Side-chain swaps in a nanobody against ribosomal protein uS17c

The target is uS17c, a protein of the small subunit of the chloroplast ribosome in flowering plants (Magnoliopsida). The site lies mostly on its beta strands, where hydrophobic side chains sit among charged ones.

Target sequence, possibly one domain of the protein: MKPVIGMVVSNKMQKSVVVAVDHLFHHKLYNRYVKRTSKFMAHDENNECNIGDRVRLDPSRPLSKRKHWVVAEILKKARIYVPPSAKSSESSTNA

Starting nanobody, 113 residues: QVQLQESGGGLVQPGGSLRLSCAASGTFDDNSLLGWYRQAPGKERELVASIYSYDDIDYAESVEGRFTISRDNVKNTLYLQMNSLKPEDTAMYYCRDMLYNSWGQGTQVTVSS

The predicted pose of the binder on its target:
Amino acid sequence: MKPVIGMVVSNKMQKSVVVAVDHLFHHKLYNRYVKRTSKFMAHDENNECNIGDRVRLDPSRPLSKRKHWVVAEILKKARIYVPPSAKSSESSTNA
Amino acid sequence: QVQLQESGGGLVQPGGSLRLSCAASGTFDDNSLLGWYRQAPGKERELVASIYSYDDIDYAESVEGRFTISRDNVKNTLYLQMNSLKPEDTAMYYCRDMLYNSWGQGTQVTVSS
């Protein structure tokens, strides 16, 4: 089983992410590429992935009922300009 | 697993152009993320351009508008067209196929008078 590249679309679960993986198929009749998207559940041991990150998934033994993938590397971080929780409770940890 | 070999580096004056090539020993996966990284002396290696599949292209801010990444599946080659080169672009440039974590050996680009 070979690795796949996809984009993280959910990180709501502990140690688990949902990754959308696009597959391009060459449609020889029309000489065009057809895109299909599958979603995979993957293991993220340290909860490092954020929505929008592009990751490589390696196949693994079943870790749970639906989790047969592991996040091997975060290849690109999301370009999220989130105003940092500007109402943030980082209100001076020095205090 | 493909082997990658970069070429096209060299010495060029500021404002000049170079085209880097990355020849693969086999076919690039249609669903791979291909990229060019660079590493200047004393700096960390950084991603400067990437192409996912055929049309999902991304550039570092420092090179946007000056560099163009492209791929040719017939020749199994990844290109980086570098225009309006600046001394800050001086670095070793590396090609990477991120699906298989394959790296080339690098090609030196030097921009100086």
């Amino acid at each position: 089983m070979k690795p796949v590249i996809g984009m993280v679309v959910s990180n709501k679960m502990q140690k688990s992410v949902v990754v959308a993986v696009d597959h391009l198929f060459h449609h020889k009749l029309y000489n065009r590429y057809v895109k299909r998207t599958s979603k995979f559940m993957a293991h993220d041991e340290n909860n490092e992935c954020n929505i929008g990150d592009r990751v490589r998934l390696d196949p693994s033994r079943p870790l749970s009922k639906r989790k047969h993938w592991v996040v091997a590397e975060i290849l690109k971080k999301a370009r999220i300009y989130v105003p940092p929780s500007a109402k943030s409770s980082e209100s001076s940890t020095n205090a | 697993q493909v082997q990658l070999q970069e070429s096209g580096g060299g010495l060029v004056q500021p404002g000049g152009s170079l085209r880097l090539s990355c020849a693969a020993s086999g076919t690039f996966d249609d669903n791979s993320l291909l990229g060019w990284y660079r590493q200047a002396p004393g700096k960390e290696r950084e991603l400067v351009a990437s192409i996912y599949s055929y049309d999902d292209i991304d550039y570092a801010e420092s090179v946007e508008g000056r560099f163009t990444i492209s791929r040719d599946n017939v020749k199994n080659t990844l290109y980086l067209q570098m225009n309006s080169l600046k001394p800050e672009d001086t670095a070793m440039y590396y090609c990477r196929d991120m699906l298989y974590n394959s790296w080339g050996q690098g090609t030196q680009v030097t921009v100086s008078s």

All structures and binding effects described here are computed, and however reasonable they look, none has been measured. Numbering runs sequentially along each chain and follows no antibody scheme. Every swap is in the binder, and each variant is compared with the baseline, the best design so far.

1. Binder D29 in CDR1 forms a salt bridge with target K2, while S53 in CDR2 only grazes target L24. What do D29S and S53V do together? The variant ranks better and becomes the baseline. S29 has no lasting contact, but V53 rests against target D22 and L24. Binder D30 now meets target H23 and L24, gaining a hydrogen bond to the L24 backbone as binder N31 loses one. The added packing may outweigh the lost bridge, though neither swap is tested alone.

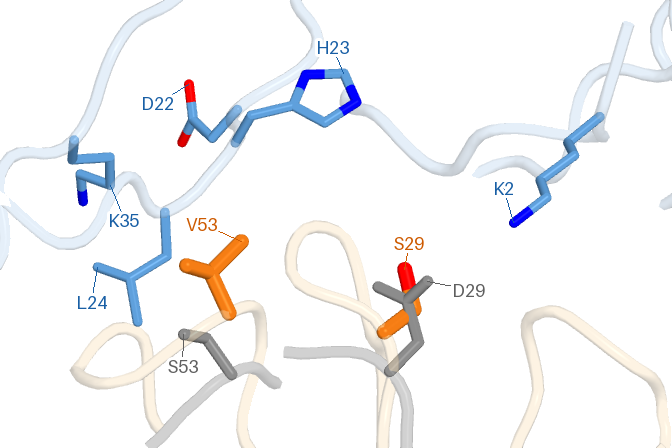
S53V and D29S, with old side chains gray and new ones orange, near target K2, D22, H23 and L24 in blue. Throughout, dashed lines are the polar contacts of just the one model drawn; the text follows the consensus of the predictions, so the two can differ.

2. Binder N31 touches target V4, I5 and H23 and hydrogen-bonds to the backbone of I5 and D22. Binder D55 pairs with target K35, and L99 in CDR3 covers target P3, V4 and I5. How do N31D, D55S and L99M fare? Predicted binding is much weaker. D31 pairs with target K2, S55 has no steady partner, and M99 keeps only target P3. Binder D30 also lets go of target H23 and L24. Any of these losses could contribute.

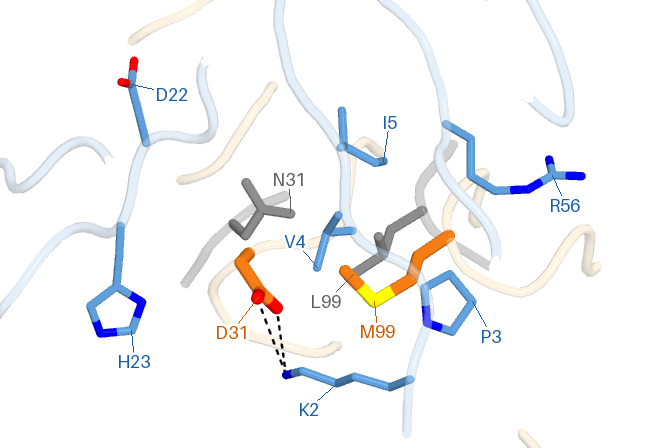
N31D and L99M beside target K2, P3, V4, I5 and D22.

3. Binder L33 in CDR1 lies against target I5, R54 and L75. What follows from L33Y? This swap is predicted to stabilize the complex and is carried forward. Tyrosine touches the same three residues, so no new partner explains the gain. Its broad ring probably fills the space among them more fully.

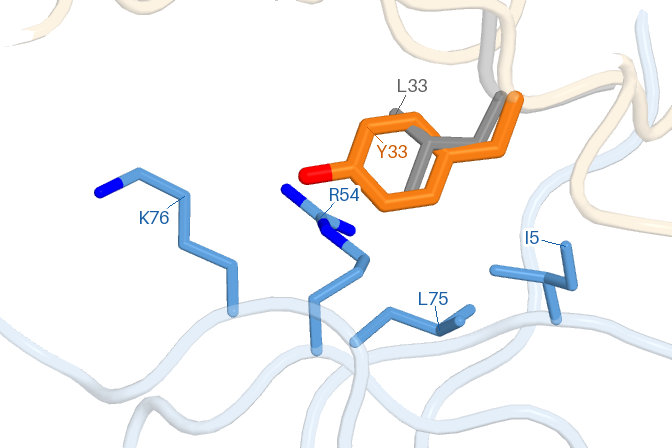
L33Y among target I5, R54, L75 and K76.

4. Binder Y33 now covers that patch, and Y54 in CDR2 leans on target L24. What happens with Y33T and Y54T? The variant ranks lower. T33 reaches only target I5, T54 contacts target D22, and binder D30 loses its packing with target L24. Threonine seems too short to span the patch around binder position 33, although the other swap may share the cost.

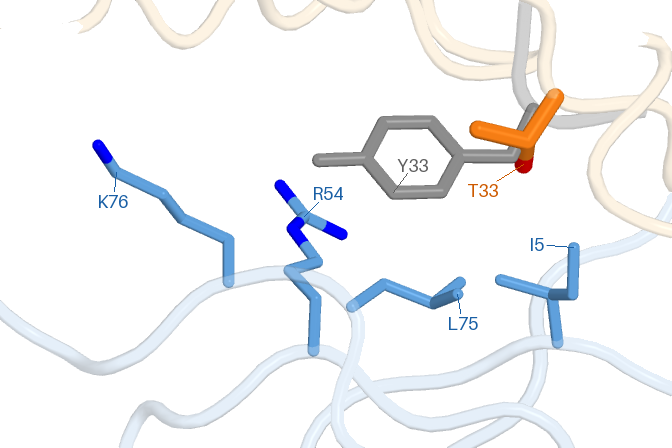
Y33T with target I5, R54 and L75.

5. Does Y54V alone, replacing the binder ring that rests on target L24, change the ranking? It ranks about the same, and the baseline keeps tyrosine. Valine still touches target L24, suggesting that a smaller hydrophobic side chain is enough for this contact.

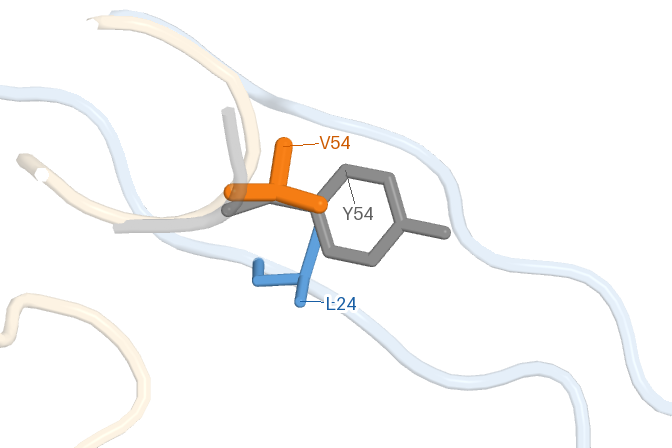
Y54V next to target L24.

6. Binder N31 bonds to the backbone of target I5 and D22 and touches H23, while binder L99 sits on target P3, V4 and I5. How do N31D and L99M perform with binder D55 left in place? They rank far worse. D31 again turns to target K2, M99 misses target V4, and binder D30 loses its hold on target H23 and L24. New contacts from binder Y33 to target R54 and binder Y100 to target K2 apparently cannot compensate. A large drop therefore does not require D55S.

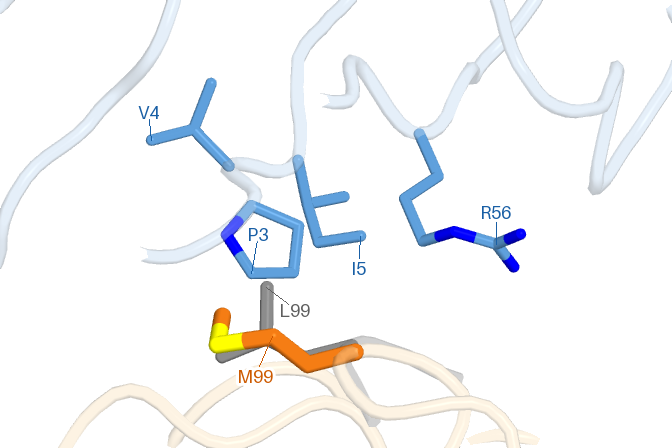
L99M alongside target P3, V4 and I5.

7. The ring of binder Y33 contacts target I5, L75 and the positively charged R54. What is the effect of Y33D? It is predicted to destabilize the complex greatly. Aspartate forms a salt bridge with target R54 but no longer reaches L75. The binder shifts, gaining contacts around target K76 while its D30 and N31 each lose a hydrogen bond to the target backbone. A charge pair seems a poor substitute for the ring in this partly hydrophobic spot.

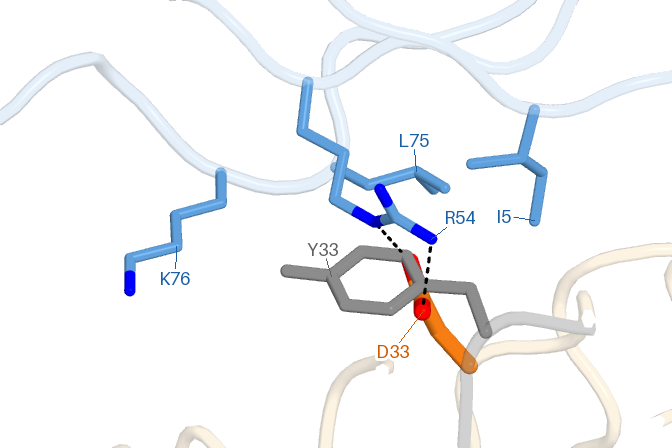
Y33D near target I5, R54, L75 and K76.

8. Binder Y52 hydrogen-bonds to the backbone of target I5 and D22 and packs against both, as well as target R54. Binder Y54 touches target L24, and binder M98 touches target L75 while its backbone bonds to target R56. Where do Y52I, Y54F and M98Y leave the design? It ranks much lower. I52 retains only target R54, F54 spreads over target L24, V34 and K35, and Y98 keeps target L75 without the bond. Contacts with target K76 and R79 also disappear. Losing the Y52 hydroxyl is a plausible cause, but the three effects cannot be separated.

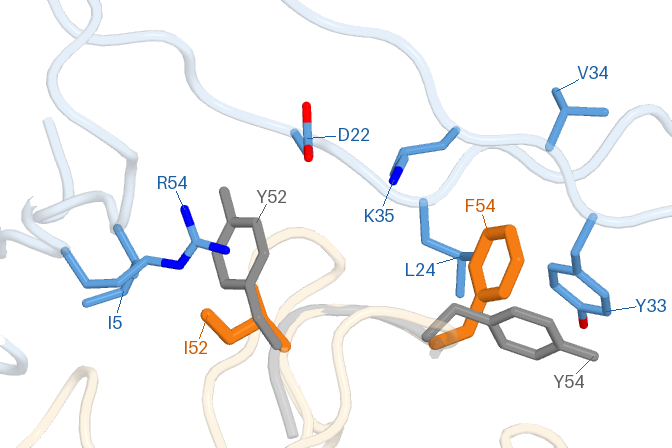
Y52I and Y54F with target I5, D22, L24, K35 and R54.

9. Binder R96 forms a salt bridge with target E73 but lies near the like-charged target R56, and binder L99 covers target P3, V4 and I5. What comes of R96W and L99F? Predicted binding is far weaker. W96 finds no steady contact, F99 moves to target K2, and binder M98 loses its bond to target R56. Any relief from repulsion is probably outweighed by giving up the bridge and the leucine's fit.

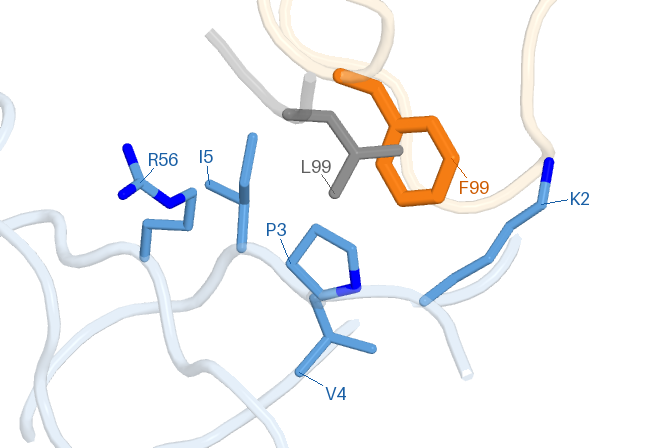
L99F beside target K2, P3, V4 and I5.

10. Binder V53 meets target D22 and L24, and binder L99 meets target P3 through I5. How does V53S with L99M compare? The pair ranks far worse. S53 only brushes target L24 and K35, and M99 loses target V4. With no contact changes elsewhere, thinner packing at one or both positions is the likely reason.

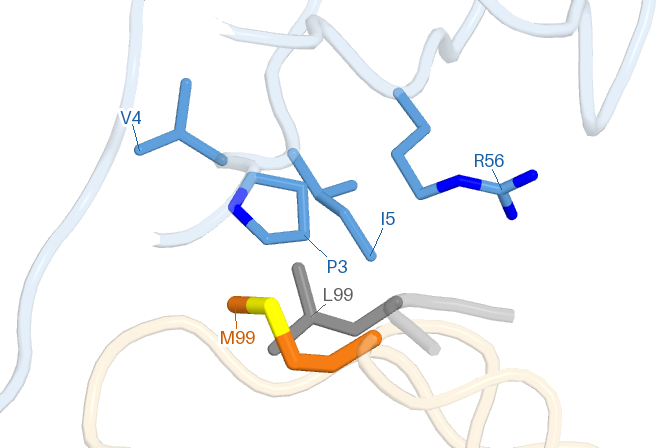
L99M near target P3, V4, I5 and R56.

11. Binder N31 bonds to the target backbone at I5 and D22, binder Y33 spans target I5, R54 and L75, and binder Y54 touches target L24. What results from N31D, Y33V and Y54S? The variant ranks worse. D31 pairs with target K2, V33 keeps only target I5, and S54 hardly reaches the target. The binder repositions, its D30 leaving target H23 and L24 while its D58 gains a salt bridge with target R54. That bridge may soften the losses, but the contacts do not clearly explain why the drop is smaller than in the earlier N31D variants.

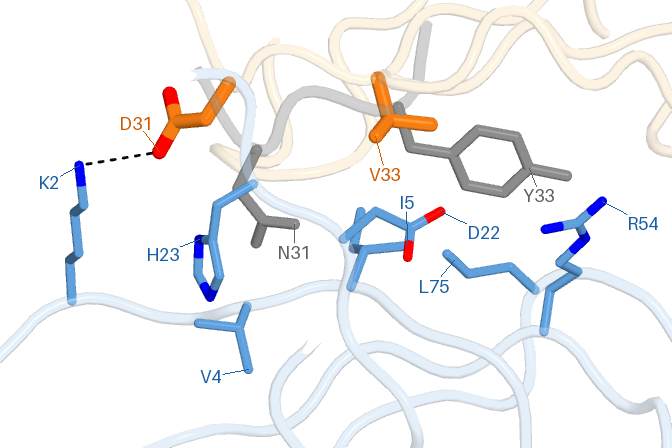
N31D and Y33V among target K2, I5, D22, R54 and L75.

12. Besides bonding to the target backbone, binder N31 touches target H23, and binder V53 lies on target D22 and L24. What do N31R and V53I bring? Together they are predicted to destabilize the complex severely. I53 keeps valine's partners, whereas R31 trades both backbone bonds for a hydrogen bond to target H23. Binder D30 loses its H23 contact and its bond to target L24. This pattern points toward the arginine, though the variant does not isolate it.

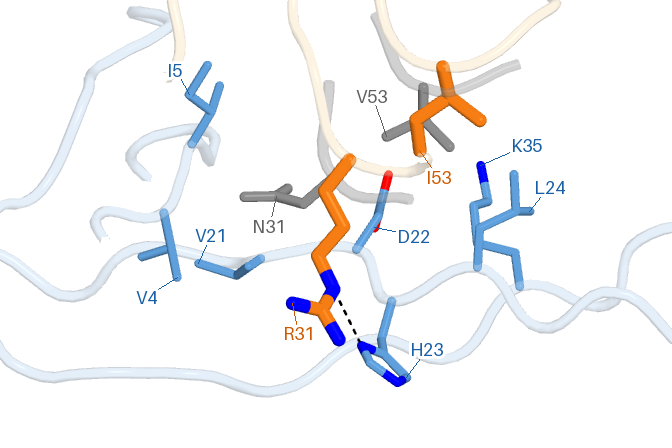
N31R and V53I with target I5, D22, H23 and L24.

13. Binder Y33 rests on target I5, R54 and L75. How does Y33E, with one more carbon than aspartate, fare? Predicted binding is much weaker. Glutamate forms salt bridges with target R54 and K76, and binder S50 gains a bond to that lysine, but contact with target L75 is gone. The bridges probably fail to repay the lost packing and the cost of stripping water from a carboxylate.

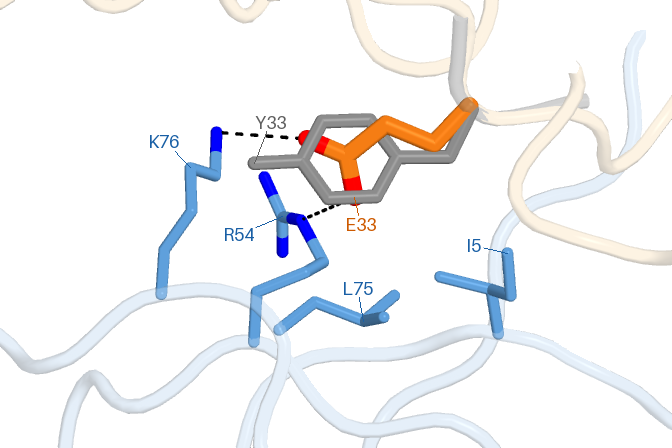
Y33E beside target I5, R54, L75 and K76.

14. Binder V53 contacts target D22 and L24, binder Y54 shares that leucine, and Y100 in CDR3 has no steady partner. What happens with V53L, Y54R and Y100H? The variant ranks higher, and all three swaps enter the baseline. L53 sits on target L24, the new binder R54 lies against target L24 and Y33, and H100 still lacks a partner. Binder Y52 gains another hydrogen bond to target D22, while binder D30 loses its packing with target L24. Arginine's reach and the extra bond may both help, but no single swap can take the credit.

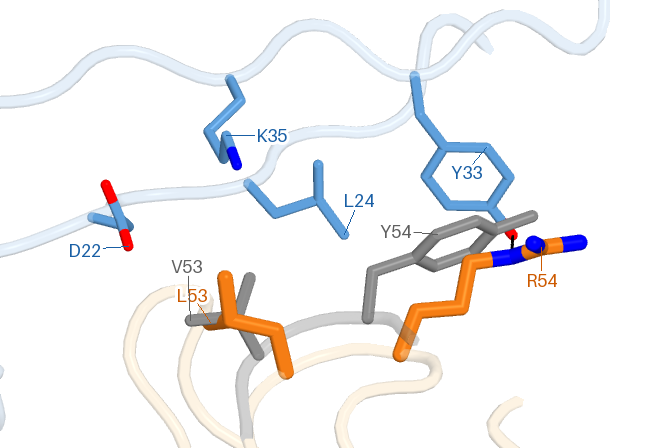
V53L and Y54R near target D22, L24, Y33 and K35.

15. In this baseline, binder Y33 still spans target I5, R54 and L75. What does Y33G do? The design ranks far lower. Glycine makes only glancing contact with target I5, and hydrogen bonds from binder Y52 to target D22 and binder Y59 to target R79 are lost. Removing the side chain likely leaves a gap and loosens the surrounding interface.

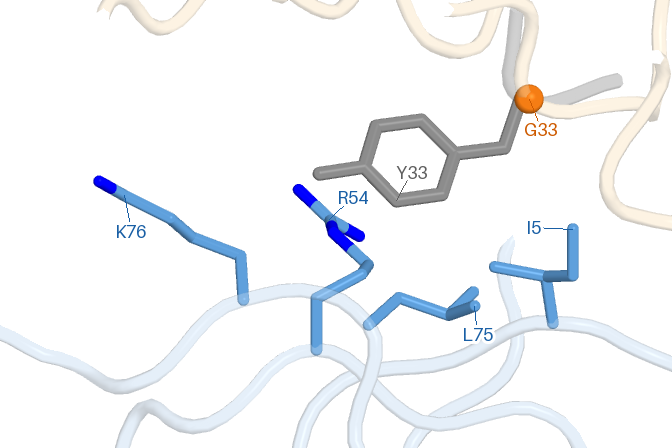
Y33G with target I5, R54 and L75.

16. Binder N31 bonds to the backbone of target I5 and D22 and nestles against I5 and H23. What is the effect of N31R by itself? Predicted binding is far weaker. Arginine engages only target H23. Binder D30 loses its H23 packing and its bond to target L24, and binder Y52 loses a bond to target D22. This swap alone is enough for a large drop, probably because its long side chain cannot reproduce asparagine's compact pair of backbone bonds.

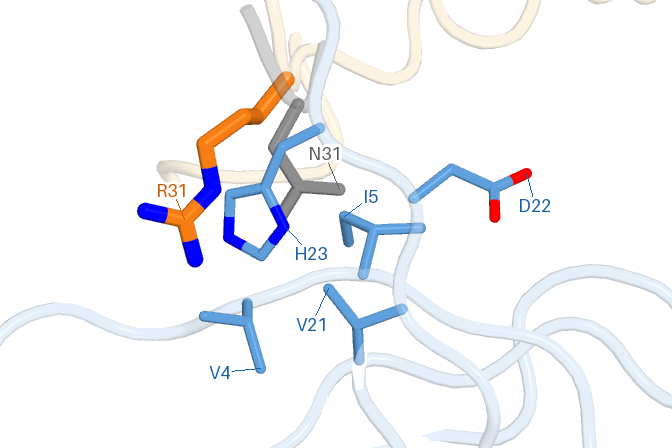
N31R among target V4, I5, D22 and H23.

The best design overall is variant 14, which carries D29S, L33Y, S53L, Y54R and Y100H relative to the start. It ranks far better than the starting nanobody, and its interface is predicted with confidence.

Final sequence: QVQLQESGGGLVQPGGSLRLSCAASGTFSDNSYLGWYRQAPGKERELVASIYLRDDIDYAESVEGRFTISRDNVKNTLYLQMNSLKPEDTAMYYCRDMLHNSWGQGTQVTVSS

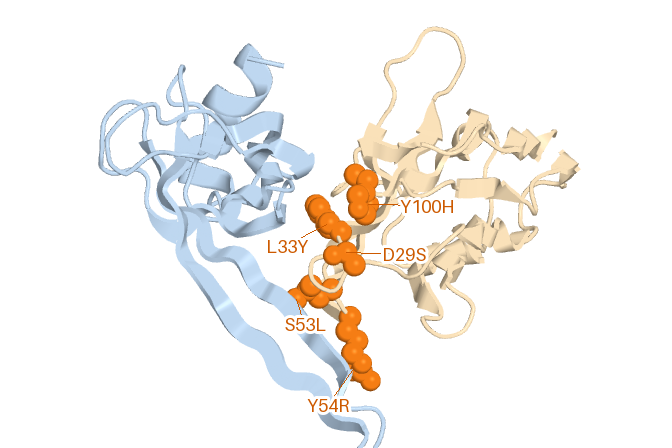
The whole final complex, with the target pale blue, the binder pale orange and side chains that differ from the start as orange spheres.

Against this target, the predictions favor a binder that covers target I5, L24 and L75 while hydrogen-bonding to the backbone of the strands. The clearest preferences are tyrosine at binder position 33, spanning target I5, R54 and L75, and asparagine at binder position 31, bonding to the target backbone with D30 alongside. Evidence from combined swaps also supports keeping binder Y52 for its hydrogen bonds, R96 for its bridge to target E73 and L99 for its fit on target V4 and I5, with valine or leucine at position 53 against target L24. Binder position 54 is more tolerant: valine matches tyrosine, and arginine appears in the best design.

The predictions disfavor small or acidic side chains at binder position 33 and arginine at 31. Every variant with aspartate at 31, or methionine or phenylalanine at 99, also ranks lower, though each carries other swaps. At positions 31 and 33, they favor keeping backbone bonds and close packing over trading them for new salt bridges.